# Antibody substitutions against Immunity protein 51

A phenylalanine, the last residue of the target sequence, marks the site that this antibody Fv addresses. The target is Immunity protein 51 of a polymorphic toxin system from Actinomycetes. All structures and outcomes are computed, with each binding change reflecting how a structure prediction model rates that variant's interface.

Target: MSSSSPYLLVEEPTFVARFLLDPADSEESVANVDAFVDLPDASCWVLTIFTVDEVRRLLGVWRETGEVANGSYFYGVDAVIVPAPGIAVMTAAIRELVRSGDITSAGIRSEGSF

Starting Fv: VH: QVQLQESGPGLVKPSETLSLTCTVSGGSVNAFRTIWGWIRQPPGKGLEWIGSIYYSGFTNYNPSLKSRVTISVDTSKNQFSLKMNSMTAADTAVYYCARSPPHVGSLLQHLRGLYFDYWGQGTLVTVSS VL: QSALTQPPSVSGAPGQRVAISCTGSSANIGAGNYVHWYQQLPRTAPKLLIYGNNKRPSGVPDRFSGSQSGTSASLVITGLQPEDEADYFCQSTDNSGYAAVFGTGTKVTVL

Predicted starting complex, target first:
Amino acid sequence: MSSSSPYLLVEEPTFVARFLLDPADSEESVANVDAFVDLPDASCWVLTIFTVDEVRRLLGVWRETGEVANGSYFYGVDAVIVPAPGIAVMTAAIRELVRSGDITSAGIRSEGSF
Amino acid sequence: QVQLQESGPGLVKPSETLSLTCTVSGGSVNAFRTIWGWIRQPPGKGLEWIGSIYYSGFTNYNPSLKSRVTISVDTSKNQFSLKMNSMTAADTAVYYCARSPPHVGSLLQHLRGLYFDYWGQGTLVTVSS
Amino acid sequence: QSALTQPPSVSGAPGQRVAISCTGSSANIGAGNYVHWYQQLPRTAPKLLIYGNNKRPSGVPDRFSGSQSGTSASLVITGLQPEDEADYFCQSTDNSGYAAVFGTGTKVTVL
Repeated sequence: MSSSSPYLLVEEPTFVARFLLDPADSEESVANVDAFVDLPDASCWVLTIFTVDEVRRLLGVWRETGEVANGSYFYGVDAVIVPAPGIAVMTAAIRELVRSGDITSAGIRSEGSF
Repeated sequence: QVQLQESGPGLVKPSETLSLTCTVSGGSVNAFRTIWGWIRQPPGKGLEWIGSIYYSGFTNYNPSLKSRVTISVDTSKNQFSLKMNSMTAADTAVYYCARSPPHVGSLLQHLRGLYFDYWGQGTLVTVSS
Repeated sequence: QSALTQPPSVSGAPGQRVAISCTGSSANIGAGNYVHWYQQLPRTAPKLLIYGNNKRPSGVPDRFSGSQSGTSASLVITGLQPEDEADYFCQSTDNSGYAAVFGTGTKVTVL
């Protein structure tokens, strides 16, 4: 068993992003990931980050399974959609959300342990 | 197929701490995006959700119990556990562990549709002197 | 928080239709959160019966159906069988703290 953190950490001057990757994904190809953004004021913001293609795929899957009203919409207040896969693209999106202050609107403030 | 089994003491003294363990077999307690829950049922009464733990260690508790509940995961033993302090007679119940299947959409949207597809058999905990 | 409200009991003869209501609030069912149903046979653990308002897991007969409207949900059992005598619980999520909340439970008696 690894004794290391279960997170892939990306440290930036203005935040730390913690990504929970599926072991089957790579840093370059991940299209659907849980992200936790730690800010200097000790707040933590929860996001789920998707590519456009992953959202399309999920809506198609839900149409077949009947989930989420037969895939008639995609909704999540913590959802952020990016144009391409990979941790680098997702980090760039987080960096802009933090810089603009939009992280507090795009994410959900964590009040518990992550 | 996943199976869940509760274990722990059947008798707890008032004011003491309950410790229960759920052993997972046929799957991993650390399975990606899986949520594990504890639910209780006082004799002859309804079900009450105690709390859940996400595979990452994130926990969510019933607000009425939050001050005295801790749920944790032990990946080396493939178990998750419930600790509830300051037990009283009102806490006498059958305690169930349960699984919620992995989410594929956003975490928040999954929590709004949280359900439990596999349950343990339950263990009776009596709070008595 | 508040439990979802269900009638304490309903009854029917074999072959009849029974319906169980589940009433919530604007903070749970009325917010669009899903409703799930569990069957609990005597002295057994609950078993998932309906999820996502109206979906049946593999192995659940099609005589069980669920629906949701407004702040309420309903479980319908058609062609009632003696083995359907059990307690039934609805469950949703309350947006206050994203807490799972169960209904008060309904005992179904087969006459």

Numbering is sequential along each chain, and antibody residues are marked heavy or light. Initially, heavy CDR-H1 and CDR-H2 meet target L20, D34 and the terminal F114, while CDR-H3 hydrogen-bonds to target N32, T48 and D78. The starting Fv is the first lead.

## 1. Heavy Q109L

With heavy Q109L, the modelled interface deteriorates. The CDR-H3 glutamine only grazes target Y75, and the leucine variant cannot be placed reliably, so contacts offer no explanation. The lead is unchanged.

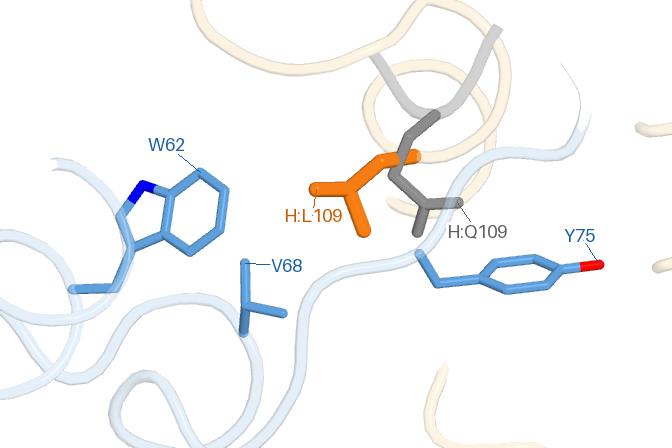
Heavy Q109L near target W62, V68 and Y75, with the old side chain gray, the new one orange and target residues blue. Throughout, dashed lines are the polar contacts of just the one model drawn; the text counts only contacts that most of the models share.

## 2. Heavy R33Y, S56I and S106I

Heavy R33Y, S56I and S106I together score below the current lead and are dropped. Heavy R33 hydrogen-bonds to target N32 and forms a salt bridge with D34, heavy S56 rests on target L20, and heavy S106 hydrogen-bonds to target D78. The variant's pose is uncertain, but removing partners for these aspartates is a plausible cost.

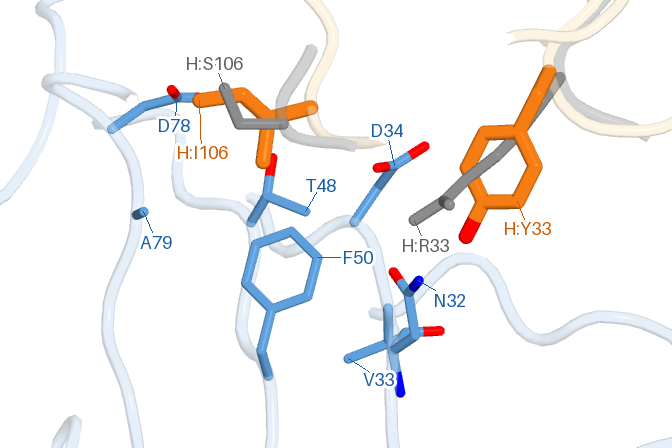
Heavy R33Y and S106I, laid onto the earlier pose, near target N32, D34, F50 and D78.

## 3. Heavy G57E and T59N

Heavy G57E with T59N gives a large predicted gain and becomes the current lead. Both original CDR-H2 residues merely brush target S113. The glutamate lies against target Y7 and forms a salt bridge with R18, while the asparagine only skims target S110 to G112. Heavy Y54 also gains packing on target D34 and F36. Charge pairing is a likely contributor, although neither substitution is tested alone.

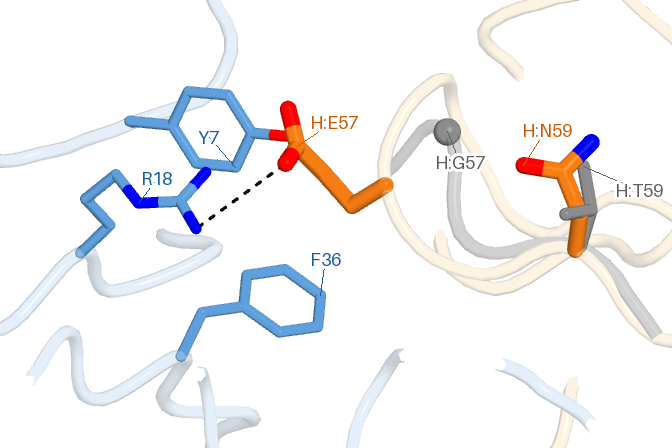
Heavy G57E and T59N with target Y7, R18 and F36, the old binder laid onto the new pose.

## 4. Heavy I35S and H103I

The candidate carrying heavy I35S and H103I scores below the current lead, which stands. Heavy position 35 makes no lasting target contact in either form. In CDR-H3, isoleucine cannot reproduce the histidine's hydrogen bond to target D34, which may contribute to the loss.

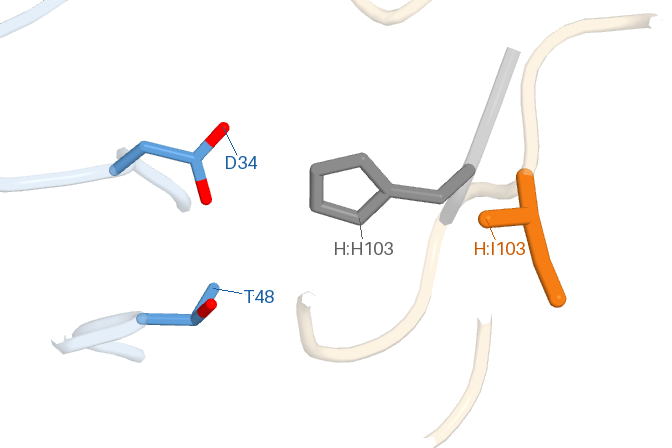
Heavy H103I with target D34 and T48.

## 5. Heavy F32D

Heavy F32D produces a predicted loss and is discarded. The CDR-H1 phenylalanine lies against target L21 and D22. Aspartate gives up that packing and brings a negative charge close to target D22, suggesting repulsion.

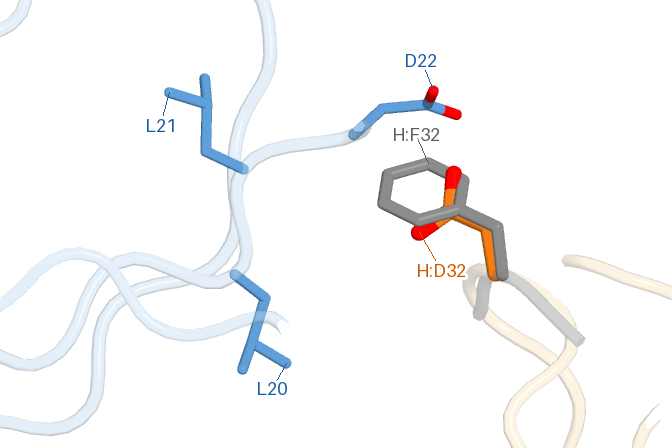
Heavy F32D with target L20, L21 and D22.

## 6. Heavy S56A, V104Q and G113N

When heavy S56A, V104Q and G113N are combined, the modelled interface improves, and all three are carried forward. Heavy positions 56 and 113 lack persistent target contacts before and after. Heavy Q104, like the valine, touches target L58 and makes a backbone hydrogen bond to N32.

The differences lie elsewhere: heavy K66 gains a salt bridge with target E111, and heavy E57 a backbone hydrogen bond to target S110, while heavy H103 loses its bond to target D34. No single substitution can be credited.

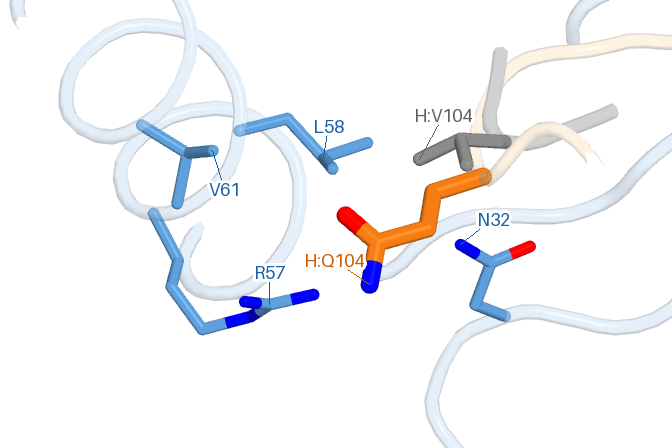
Heavy V104Q with target N32, R57, L58 and V61.

## 7. Heavy F58L and L108I

Heavy F58L with L108I scores above the current lead and replaces it. Heavy position 58 shifts its packing from target I108 and S110 to F36 and F114. Heavy I108 keeps the leucine's contacts, including the backbone hydrogen bond to target D78, and adds target V77 and F114. These aliphatic side chains may fit better around the terminal ring. Heavy Q104 also gains a hydrogen bond to target W62, and heavy H103 recovers its bond to target D34.

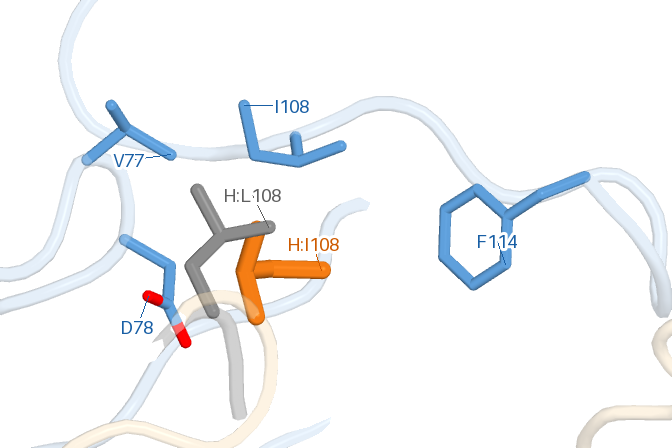
Heavy L108I with target V77, D78, I108 and F114.

## 8. Heavy Y54F and E57D

A predicted loss follows heavy Y54F and E57D, so neither is kept. Phenylalanine still covers target L20 but lacks the hydroxyl that bonds to target D34. The shorter aspartate retains target Y7 but no longer reaches R18 or F36. Either missing polar interaction could account for the decline.

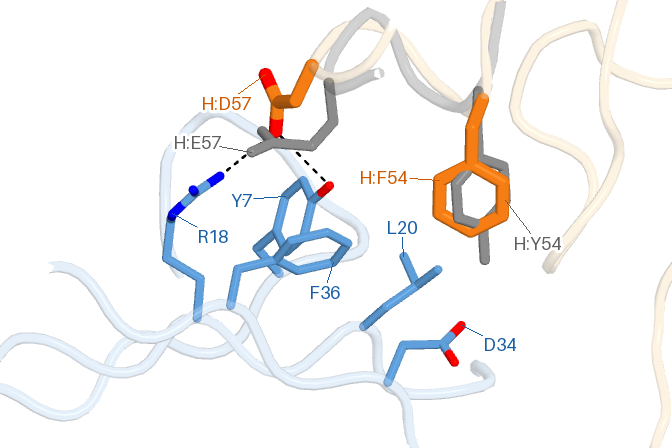
Heavy E57D and Y54F with target Y7, R18, L20, D34 and F36.

## 9. Light A100P

With light A100P, the modelled interface improves, making this candidate the current lead. Neither residue at this CDR-L3 position holds a target contact, although heavy Y54 regains packing on target D34. Proline may stiffen the loop, but the contacts do not establish a cause.

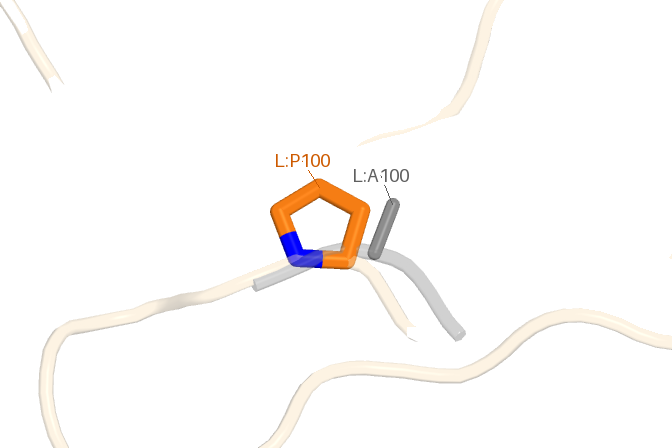
Light A100P, with no target residue close enough to draw.

## 10. Heavy L111N

Heavy L111N causes a large predicted loss and is not retained. The CDR-H3 leucine sits against target F114, whereas the polar asparagine finds no stable partner. Heavy Y54 also loses its packing on target L20 and F36. This single substitution suggests that the terminal ring needs a nonpolar neighbour here.

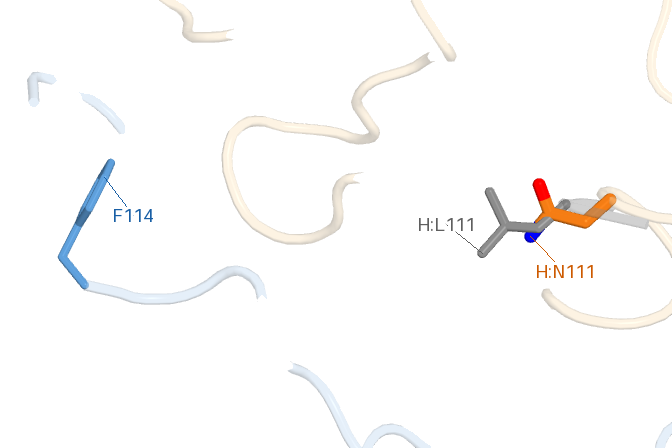
Heavy L111N with target F114.

## 11. Heavy E57G and H103G

Together, heavy E57G and H103G score far below the current lead, which remains in place. The first removes the packing on target Y7 and the salt bridge with R18, and the second the hydrogen bond to target D34. Glycine may also loosen both loops, and the individual costs cannot be separated.

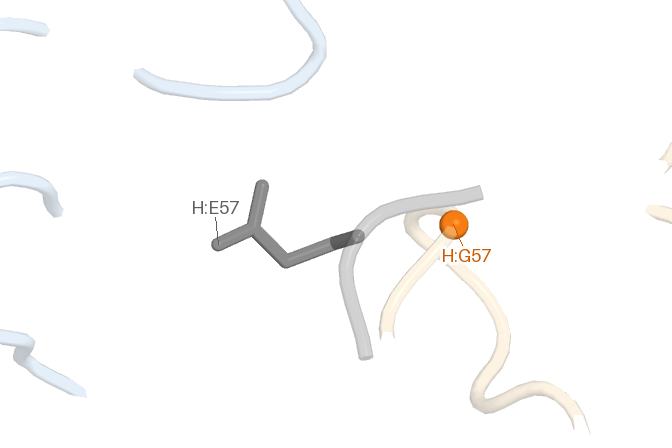
Heavy E57G, the old binder laid onto the new pose, with no target residue close enough to draw.

## 12. Heavy P102G, Q104Y and I108L

Under heavy P102G, Q104Y and I108L, the modelled interface deteriorates sharply, and the candidate is set aside. Heavy Y104 keeps the backbone bond to target N32 but loses target L58 and W62. Heavy L108 gives up target V77 and F114. Heavy position 102 has no regular target contact either way, though glycine there could make CDR-H3 more flexible. Any of these may contribute.

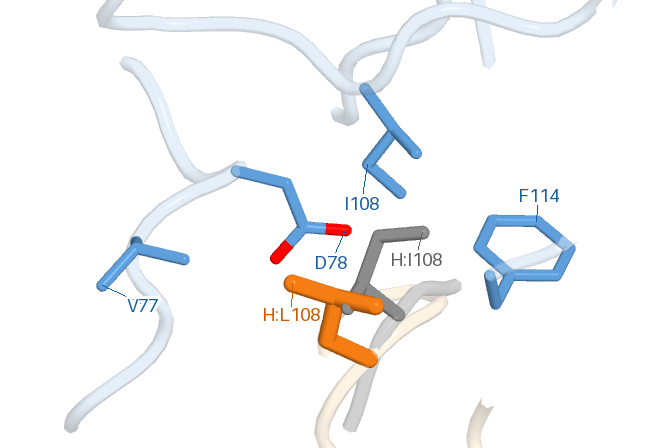
Heavy I108L with target V77, D78, I108 and F114.

## 13. Heavy E57W

Heavy E57W scores below the current lead, so the glutamate stays. Tryptophan spreads over target P6, Y7 and F36 but cannot form the salt bridge with R18. Broader packing apparently fails to replace that charge pair, consistent with the glycine and aspartate variants.

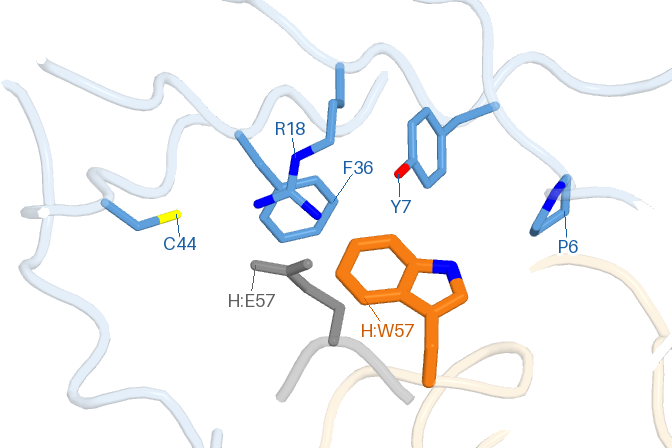
Heavy E57W with target P6, Y7, R18 and F36.

## 14. Heavy L107M and L111I, light Y51M

Combining heavy L107M and L111I with light Y51M yields a large predicted loss, and the lead is unchanged. Heavy M107 preserves the backbone bonds to target T48 and D78 and adds packing on F36 and V46. Heavy I111 still meets target F114, while the light framework position loses only a faint touch on target E67. These contacts explain little, although elsewhere heavy H103 loses target D34 and heavy Y54 loses target F36.

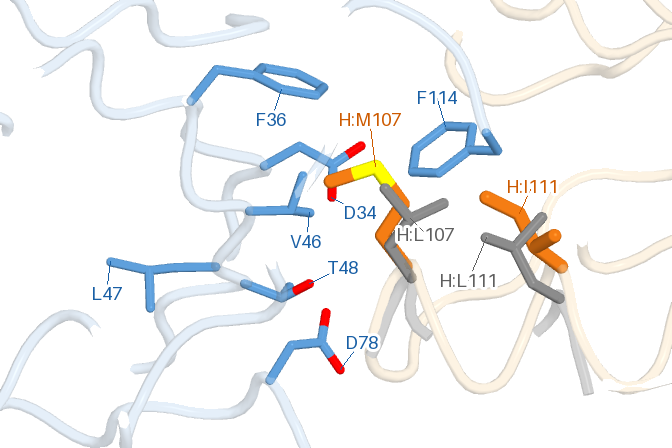
Heavy L107M and L111I with target D34, F36, V46, T48, D78 and F114.

## 15. Heavy L58F and Q104V

Heavy L58F and Q104V, both returns to starting residues, score far below the current lead and are not adopted. Heavy F58 adds target F36, V46 and S110 to the leucine's contact with F114, so wider contact does not ensure a predicted gain. Heavy V104 retains target N32 and L58 but cannot hydrogen-bond to W62, a possible source of the loss.

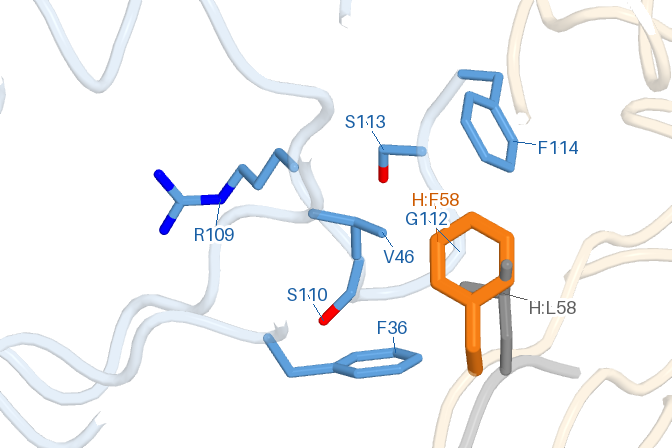
Heavy L58F with target F36, V46, S110 and F114.

## What the predictions favor

The best design is candidate 9, which scores far above the start and has a confidently modelled interface. It carries heavy S56A, G57E, F58L, T59N, V104Q, L108I and G113N, plus light A100P.

Final Fv: VH: QVQLQESGPGLVKPSETLSLTCTVSGGSVNAFRTIWGWIRQPPGKGLEWIGSIYYAELNNYNPSLKSRVTISVDTSKNQFSLKMNSMTAADTAVYYCARSPPHQGSLIQHLRNLYFDYWGQGTLVTVSS VL: QSALTQPPSVSGAPGQRVAISCTGSSANIGAGNYVHWYQQLPRTAPKLLIYGNNKRPSGVPDRFSGSQSGTSASLVITGLQPEDEADYFCQSTDNSGYAPVFGTGTKVTVL

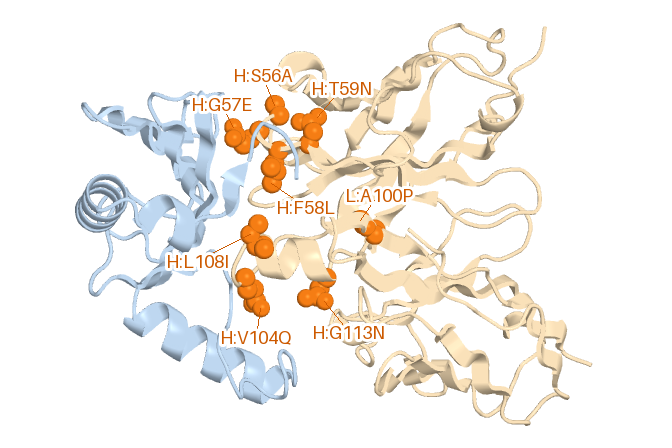
The final complex, with the target pale blue, the binder pale orange and side chains that differ from the start as orange spheres.

The predictions favor nonpolar side chains around target F114: leucine at heavy 111 and, on evidence from combined substitutions, leucine at heavy 58 and isoleucine at heavy 108. Heavy F32 covers target L21 to P23, and light P100 helps without direct contact.

The polar surface calls for matched partners. Glutamate at heavy 57 has the charge and reach for target R18. Heavy R33, Y54 and H103 engage target D34, heavy Q104 bonds to target W62, and heavy S106 and the backbone of heavy 107 and 108 hold target D78, though none of these is tested alone.

The models disfavor a negative charge beside target D22, asparagine at heavy 111, leucine in place of heavy Q109, and extra bulk bought at the cost of a salt bridge or hydrogen bond.